Minibinder design against a MoaD/ThiS family protein

The binder covered a surface of a Rhodobacterales MoaD/ThiS family protein made up of strands, their neighbouring loops and a short helical stretch. The starting minibinder, 86 residues long, met it with two helices and the loop preceding them.

Target sequence: MVKVNLWSSLTRFTDGERAVEIEAGTVAEILDGLTAAYPGLGPILDSGVSVVIDGEIATGRHTPVTPESEVFLMQRLKGG

Starting binder sequence: SPDDFSSGRLSRVMIDHLERYYDDILEMREEGYSNEELVELAEDGEESADYLENAGKRQGASEEFIRRAKELKEKYRRLRKEIAAQ

Predicted complex (target, then binder):
């Protein structure tokens, strides 16, 4: 299980939980697992999050994760 | 590097993200987003910066990282109050 920390803007879709555990080995699996558990996150995850793993922005959906990874989802806003 | 103020899993990337997030809120306000939406986003920024300040203190991040996180938190707090007063 990978612990996924959510910025507060996303917690309105997770019933207030700031951390969710997801069985995943990649960023893609994290995002798919979150959408399956909390369907309201789906549209936001498709268009508007940055995934930060151990202090670095993930560069793609195949980026690996482990149970030791510290994962944050940060909402990107659509500027302009 | 002497400018690297990350410690462990915290990094400048997260501070940079919050600085951009702040500017994005200002752009959305100019675009006519509702005050209700903007206040919620400013609250999110404030809470995120508070998290970085506290996590930085726990993980031994540089004084500069902690200071920037605290300054961002106060900046977001002022923005939230400003929008809420409109």
């Amino acid at each position: 299980m990978v612990k996924v920390n959510l910025w507060s803007s996303l917690t309105r879709f997770t019933d207030g939980e700031r951390a969710v555990e997801i069985e995943a080995g990649t960023v893609a699996e994290i995002l798919d697992g979150l959408t399956a558990a909390y369907p309201g996150l789906g549209p936001i995850l498709d268009s508007g999050v940055s995934v930060v793993i151990d202090g670095e922005i993930a560069t793609g959906r195949h980026t690996p994760v482990t149970p030791e990874s510290e994962v944050f989802l940060m909402q990107r806003l659509k500027g302009g | 590097s002497p400018d690297d103020f990350s410690s462990g899993r915290l990094s400048r990337v997260m501070i940079d993200h919050l600085e951009r997030y702040y500017d994005d809120i200002l752009e959305m306000r100019e675009e006519g987003y509702s005050n209700e939406e903007l206040v919620e986003l400013a609250e999110d920024g404030e809470e995120s910066a508070d998290y970085l300040e506290n996590a930085g203190k726990r993980q031994g991040a540089s004084e500069e990282f902690i200071r920037r996180a605290k300054e961002l938190k106060e900046k977001y707090r002022r923005l939230r109050k400003e929008i809420a007063a409109q």

All structures and changes in binding were computed, and none was checked by experiment. Mutations always refer to the binder. Each variant was made from the current lead, initially the starting design, and compared with it.

Variant 1. R9K changed a loop residue that lay against target D54 and E70. The variant's predicted binding was on par with that of the current lead, which stayed. K9 formed a salt bridge with target D54 but left E70, so one positive side chain apparently served as well as the other.

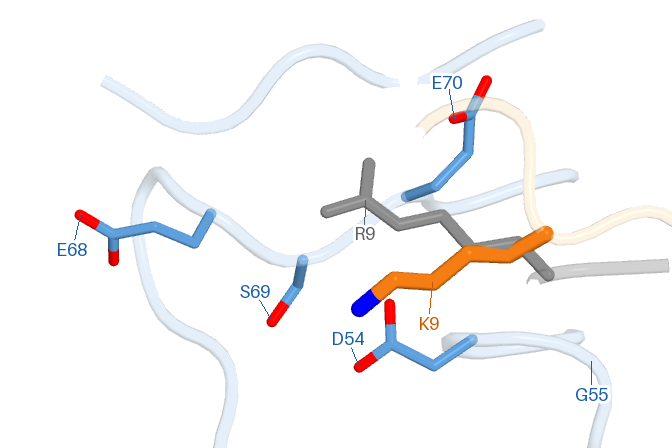
R9K near target D54, G55 and E70, with the old side chain gray, the new one orange and target residues blue. Each close-up shows one of several predicted models, with close polar atoms joined by dashes; the description keeps to bonds found in a majority of the models.

Variant 2. M28A/L41V/E47V shortened three helical residues. M28 had grazed target L77 and K78, L41 had rested on L77, and E47 had hydrogen-bonded to S8. The model suggested that the set hindered recognition, and it was dropped. No reliable pose emerged. Thinner packing around target L77 may have contributed, but the mutations were not separated.

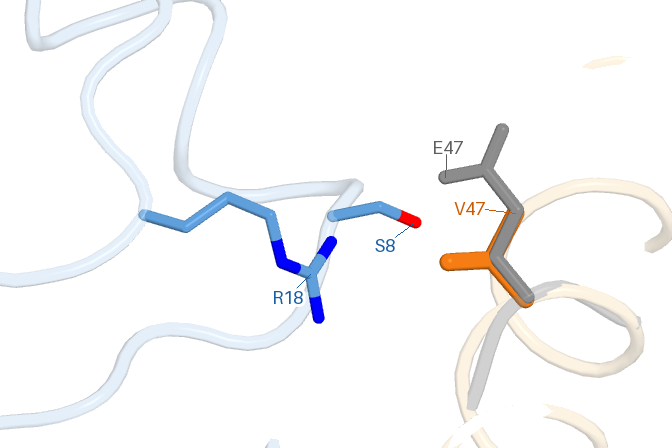
E47V beside target S8 and R18, overlaid on the earlier design's pose.

Variant 3. G8Y/R9H/E31R altered two loop positions and one in helix 1. Only R9 had steady contacts, with target D54 and E70. Predicted affinity was lower than before, and the lead was kept. The binder could not be placed with confidence. Losing either a flexible glycine or a positive charge beside the acidic patch could have been responsible.

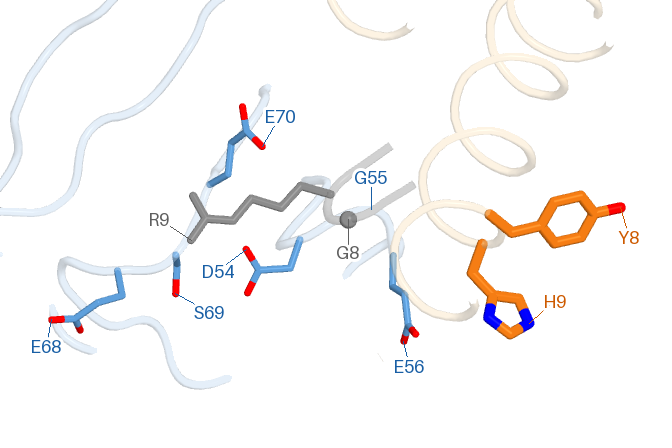
R9H and G8Y near target D54, E56 and E70, overlaid on the earlier design's pose.

Variant 4. L52M replaced a helix 2 leucine that touched target W7. It did not change predicted binding and was not adopted. M52 found no steady partner, suggesting that the leucine's contact had been worth little.

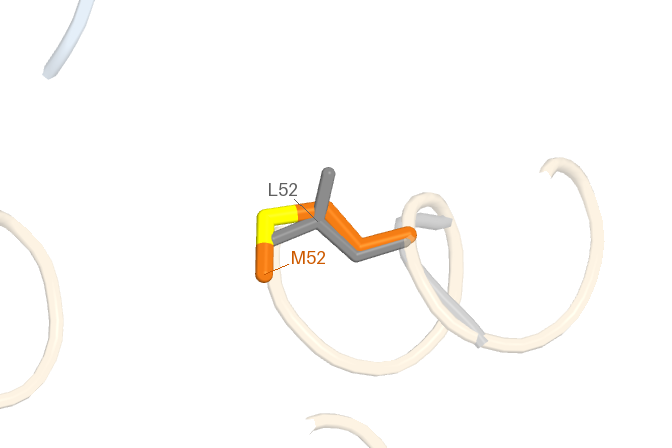
L52M, with the old binder overlaid on the new pose and no target residue close enough to draw.

Variant 5. H17F changed a helix 1 residue that lay on target M74 and hydrogen-bonded to the backbone of Q75. Computed affinity matched that of the lead, so histidine stayed. F17 sat against target M74, Q75 and R76, and this broader packing may have offset the lost hydrogen bond.

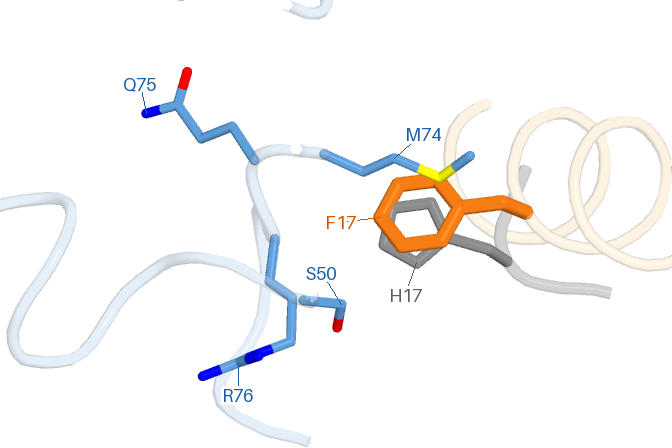
H17F beside target M74, Q75 and R76.

Variant 6. D24I put a branched hydrophobic residue in helix 1, where aspartate had touched target L77. Predicted binding was weaker than the lead's, and the mutation was discarded. There was no dependable pose to explain why, though an acid may suit the neighbourhood of target K78 better.

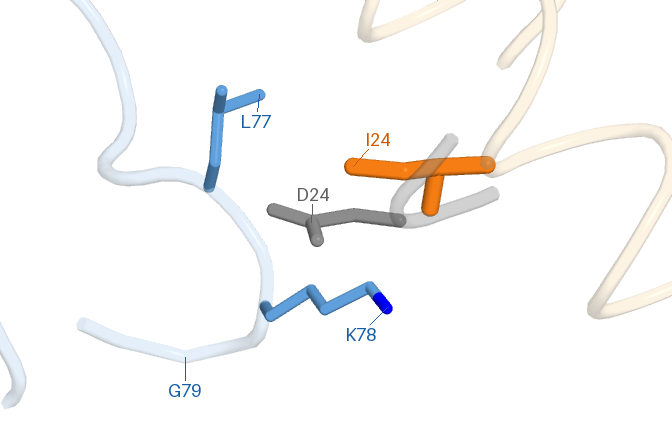
D24I beside target L77, K78 and G79.

Variant 7. D44T altered a helix 2 residue that hydrogen-bonded to target S8 and the backbone of S9. The model suggested no effect on recognition, and the lead stood. T44 merely rested against target S9, so a small polar residue seemed acceptable here even without those bonds.

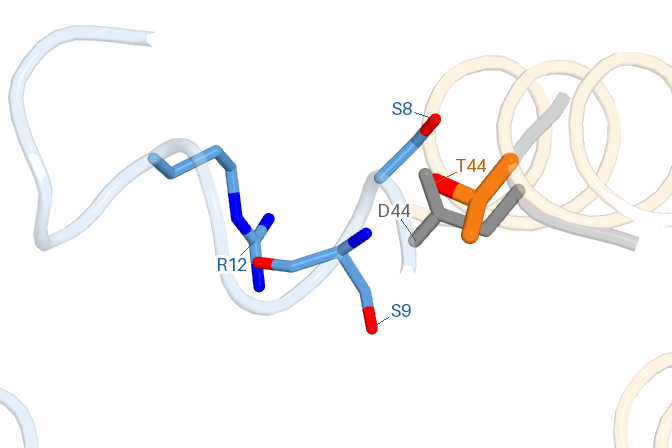
D44T beside target S8, S9 and R12.

Variant 8. V13H/M28Q/E31T changed three helix 1 residues. V13 had sat on target I57, M28 had brushed L77 and K78, and E31 had no steady contact. Predicted affinity fell, and the set was dropped. The model settled on no convincing pose. Placing polar groups beside target I57 and L77 was a plausible cause, although no single mutation could be blamed.

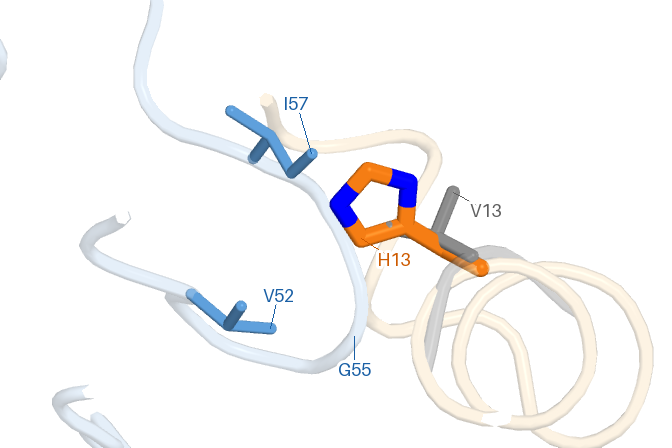
V13H near target V52, G55 and I57, overlaid on the earlier design's pose.

Variant 9. Y21V removed a helix 1 ring that lay against target Q75 and L77. It made no difference to predicted binding and was not kept. V21 hardly reached target L77, but contacts appeared elsewhere, perhaps in compensation: binder R20 met target G80, while binder E40 and D44 engaged target R12, the latter through a salt bridge.

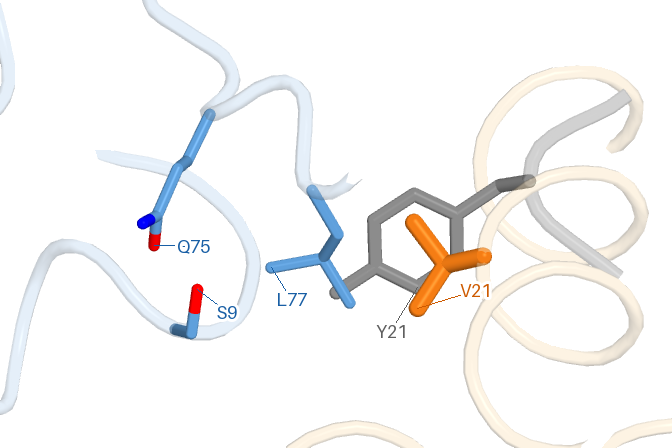
Y21V near target S9, Q75 and L77.

Variant 10. E43D/E47D/S48G trimmed three helix 2 residues. E43 had no steady partner, E47 had hydrogen-bonded to target S8, and S48 had touched W7. Computed affinity was level with that of the lead, which remained. D47 formed a salt bridge with target R18, G48 only grazed W7, and D43 stayed clear of the target. Gains and losses may have cancelled.

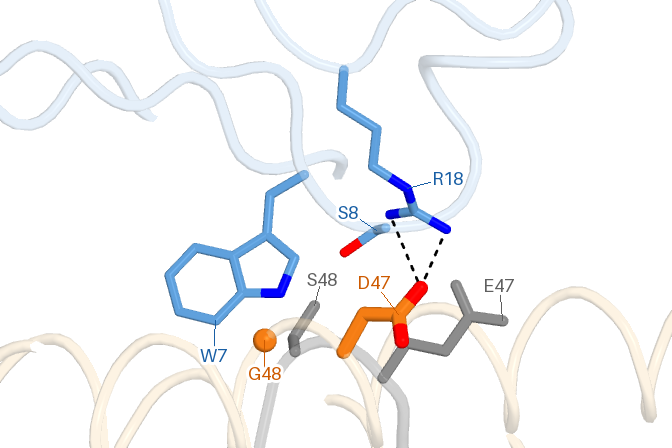
E47D and S48G beside target W7, S8 and R18.

Variant 11. R9K/V13I/L52F changed residues that touched, respectively, target D54 and E70, I57, and W7. Predicted binding was comparable to the lead's, and the set was not adopted. K9 paired with target D54, I13 spread over V52, E56 and I57, and F52 met F72. Binder H17 and Y21 also reached target W7, and binder D44 paired with target R12. The contacts did not explain why these additions brought no benefit.

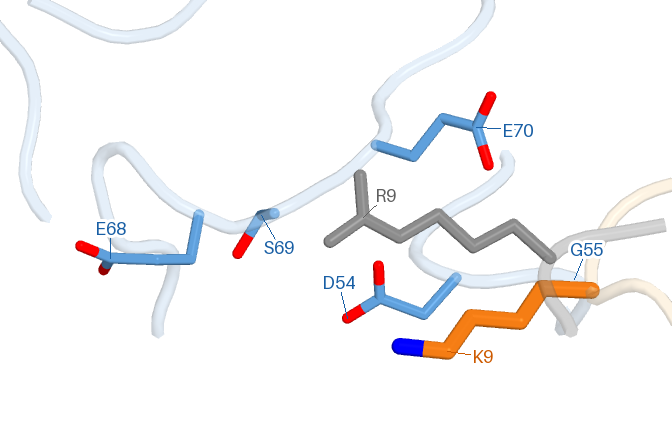
R9K near target D54, G55 and E70.

Variant 12. L52F alone replaced the leucine that touched target W7. The model suggested that it enhanced recognition, and it became the current lead. F52 lay on target F72 and M74, binder H17 and Y21 again reached target W7, and binder D44 formed a salt bridge with target R12. A rigid aromatic ring probably fitted this hydrophobic strand surface better than leucine or methionine. R9K/V13I had apparently masked the benefit in variant 11.

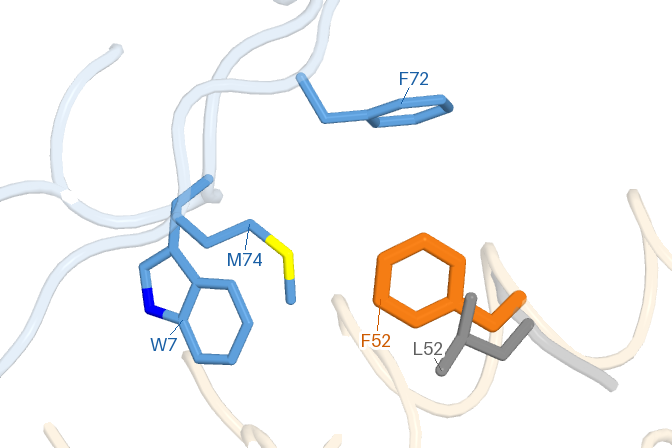
L52F beside target W7, F72 and M74.

Variant 13. M14I/Y21M/S48L altered the middle of the interface. In the new lead, M14 sat on target V52 and M74, Y21 hydrogen-bonded to W7 and touched L77, and S48 touched W7. Predicted affinity was lower than before, so the set was discarded. No trustworthy pose was found. Losing the tyrosine's bond or crowding target W7 with leucine were both possible causes.

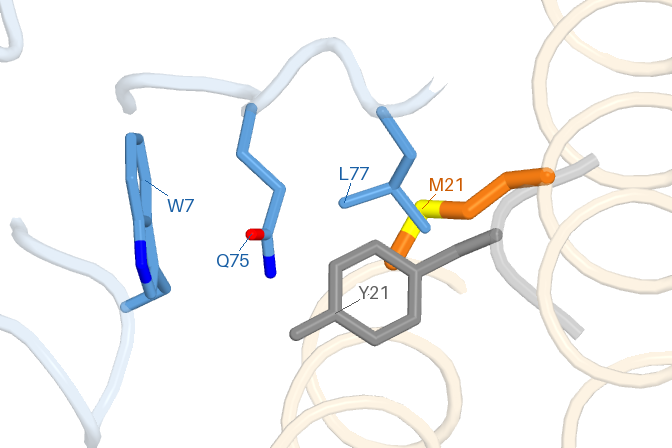
Y21M beside target W7, Q75 and L77.

Variant 14. D44E added a methylene to the residue that touched target S9 and paired with R12. It hurt predicted binding badly and was dropped. The binder no longer had a well-defined placement. Since the charge was unchanged, the extra length was the likely problem.

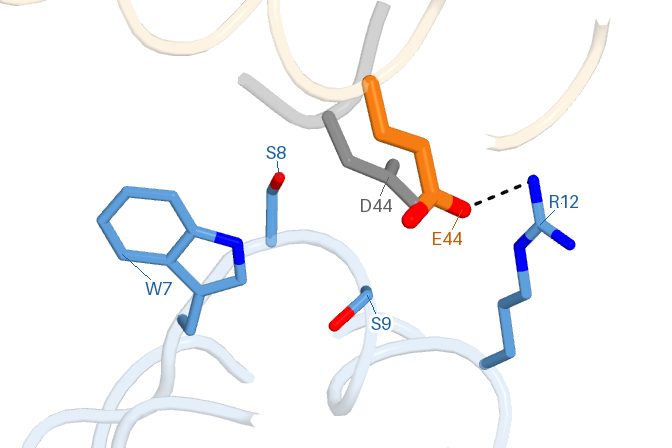
D44E beside target W7, S8, S9 and R12.

Variant 15. L10Y/E47A/R68H changed the loop, helix 2 and helix 3. Neither L10 nor R68 had a steady contact, while E47 hydrogen-bonded to target S8. Computed affinity rose greatly, and all three mutations entered the lead. Y10 lay against target D54 and G55, forming a backbone-to-backbone hydrogen bond with G55. A47 only brushed target R18, H68 stayed off the interface, and binder Y51 gained a contact with target N5. Anchoring of the loop was an appealing explanation, but L10Y was never tested alone.

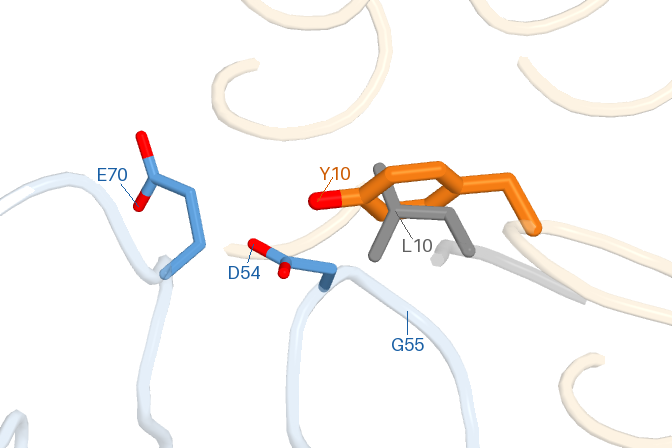
L10Y beside target D54, G55 and E70, with the old binder overlaid on the new pose.

Variant 16. D44Y replaced an aspartate that now touched target W7 and hydrogen-bonded to S8, S9 and Q75. Predicted binding was far weaker than the lead's, and the mutation was not kept. Y44 reached target W7, F72, M74 and Q75, bonding to the Q75 backbone, but the serine bonds vanished, as did the salt bridge from binder E40 to target R12. The ring was probably too large for this polar site.

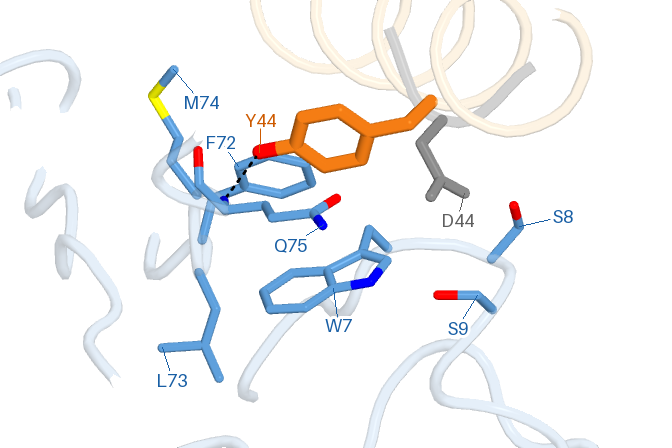
D44Y among target W7, S8, S9, F72, M74 and Q75.

Variant 17. D44N swapped that same aspartate, with its bonds to target S8, S9 and Q75, for an amide. The model suggested improved recognition, and the variant became the current lead. N44 kept those bonds and the contact with target W7, although binder F52 lost touch with target M74. The contacts alone did not explain the gain. A neutral group of the same size may have been easier to bury, and it could donate hydrogen bonds as well as accept them.

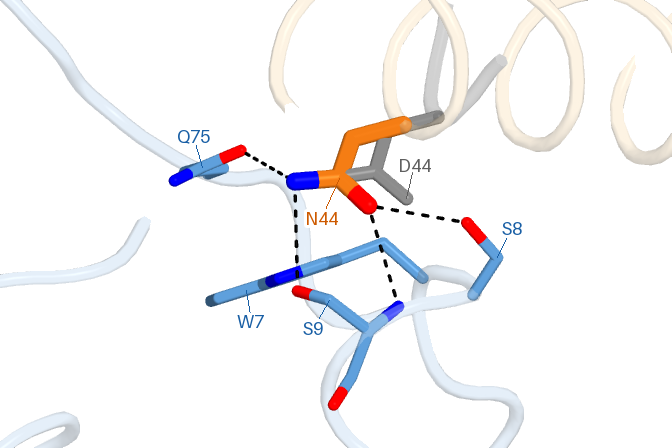
D44N beside target W7, S8, S9 and Q75.

Variant 18. M14I/E37Y/A47D changed both interface helices. M14 had rested on target V52 and M74, E37 had no steady contact, and A47 had grazed S8 and R18. Predicted affinity stayed where it was, and so did the lead. I14 covered target V52, G55 and I57, D47 bonded to S8 and paired with R18, and Y37 found no partner. Binder R9 also met target E56, and binder F52 regained target M74. As in variant 10, a set that added a salt bridge to target R18 brought no net gain.

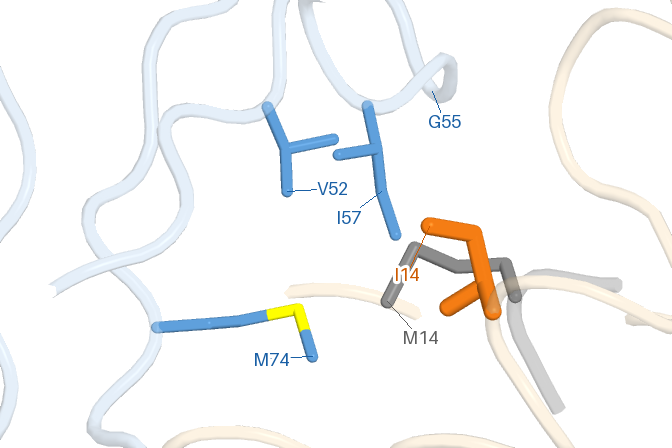
M14I near target V52, G55, I57 and M74.

The best design overall was variant 17, carrying L10Y/D44N/E47A/L52F/R68H. It had a confidently modelled interface and was predicted to bind far better than the starting design.

Final binder sequence: SPDDFSSGRYSRVMIDHLERYYDDILEMREEGYSNEELVELAENGEASADYFENAGKRQGASEEFIRHAKELKEKYRRLRKEIAAQ

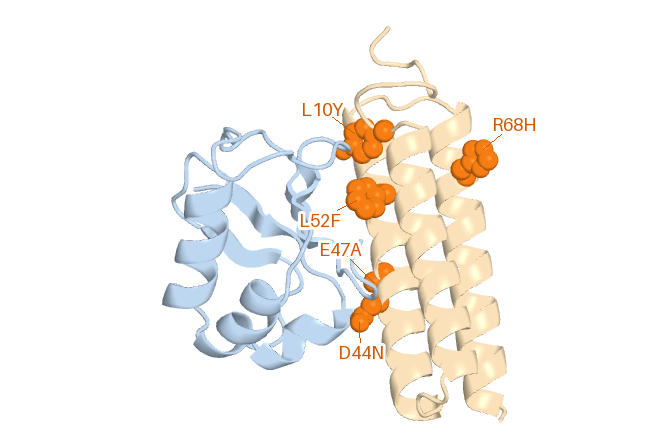
The final complex, with the target pale blue, the binder pale orange and side chains that differ from the start shown as orange spheres.

The predictions favored an aromatic residue at binder position 52, against the hydrophobic surface around target V52 and F72, with binder M14, L18 and Y51 extending the cover over target M74 and F72. At position 44 they favored a compact polar side chain, ideally asparagine, bonded to target S8, S9 and Q75. They also favored tyrosine at position 10 beside target D54 and G55, though only as tested with E47A/R68H.

In the final model, binder Y21, D24, M28 and L41 surrounded target L77. Complementary charges lined the rim, with binder R9 and R58 facing target D54 and E70, and binder E31 and E40 facing target K78 and R12. Positions 17 and 47 appeared tolerant of change.

The predictions argued most strongly against a long or bulky residue at position 44. They also disfavored isoleucine at 24 and, less certainly, combinations that stripped hydrophobic packing from around target I57 or L77.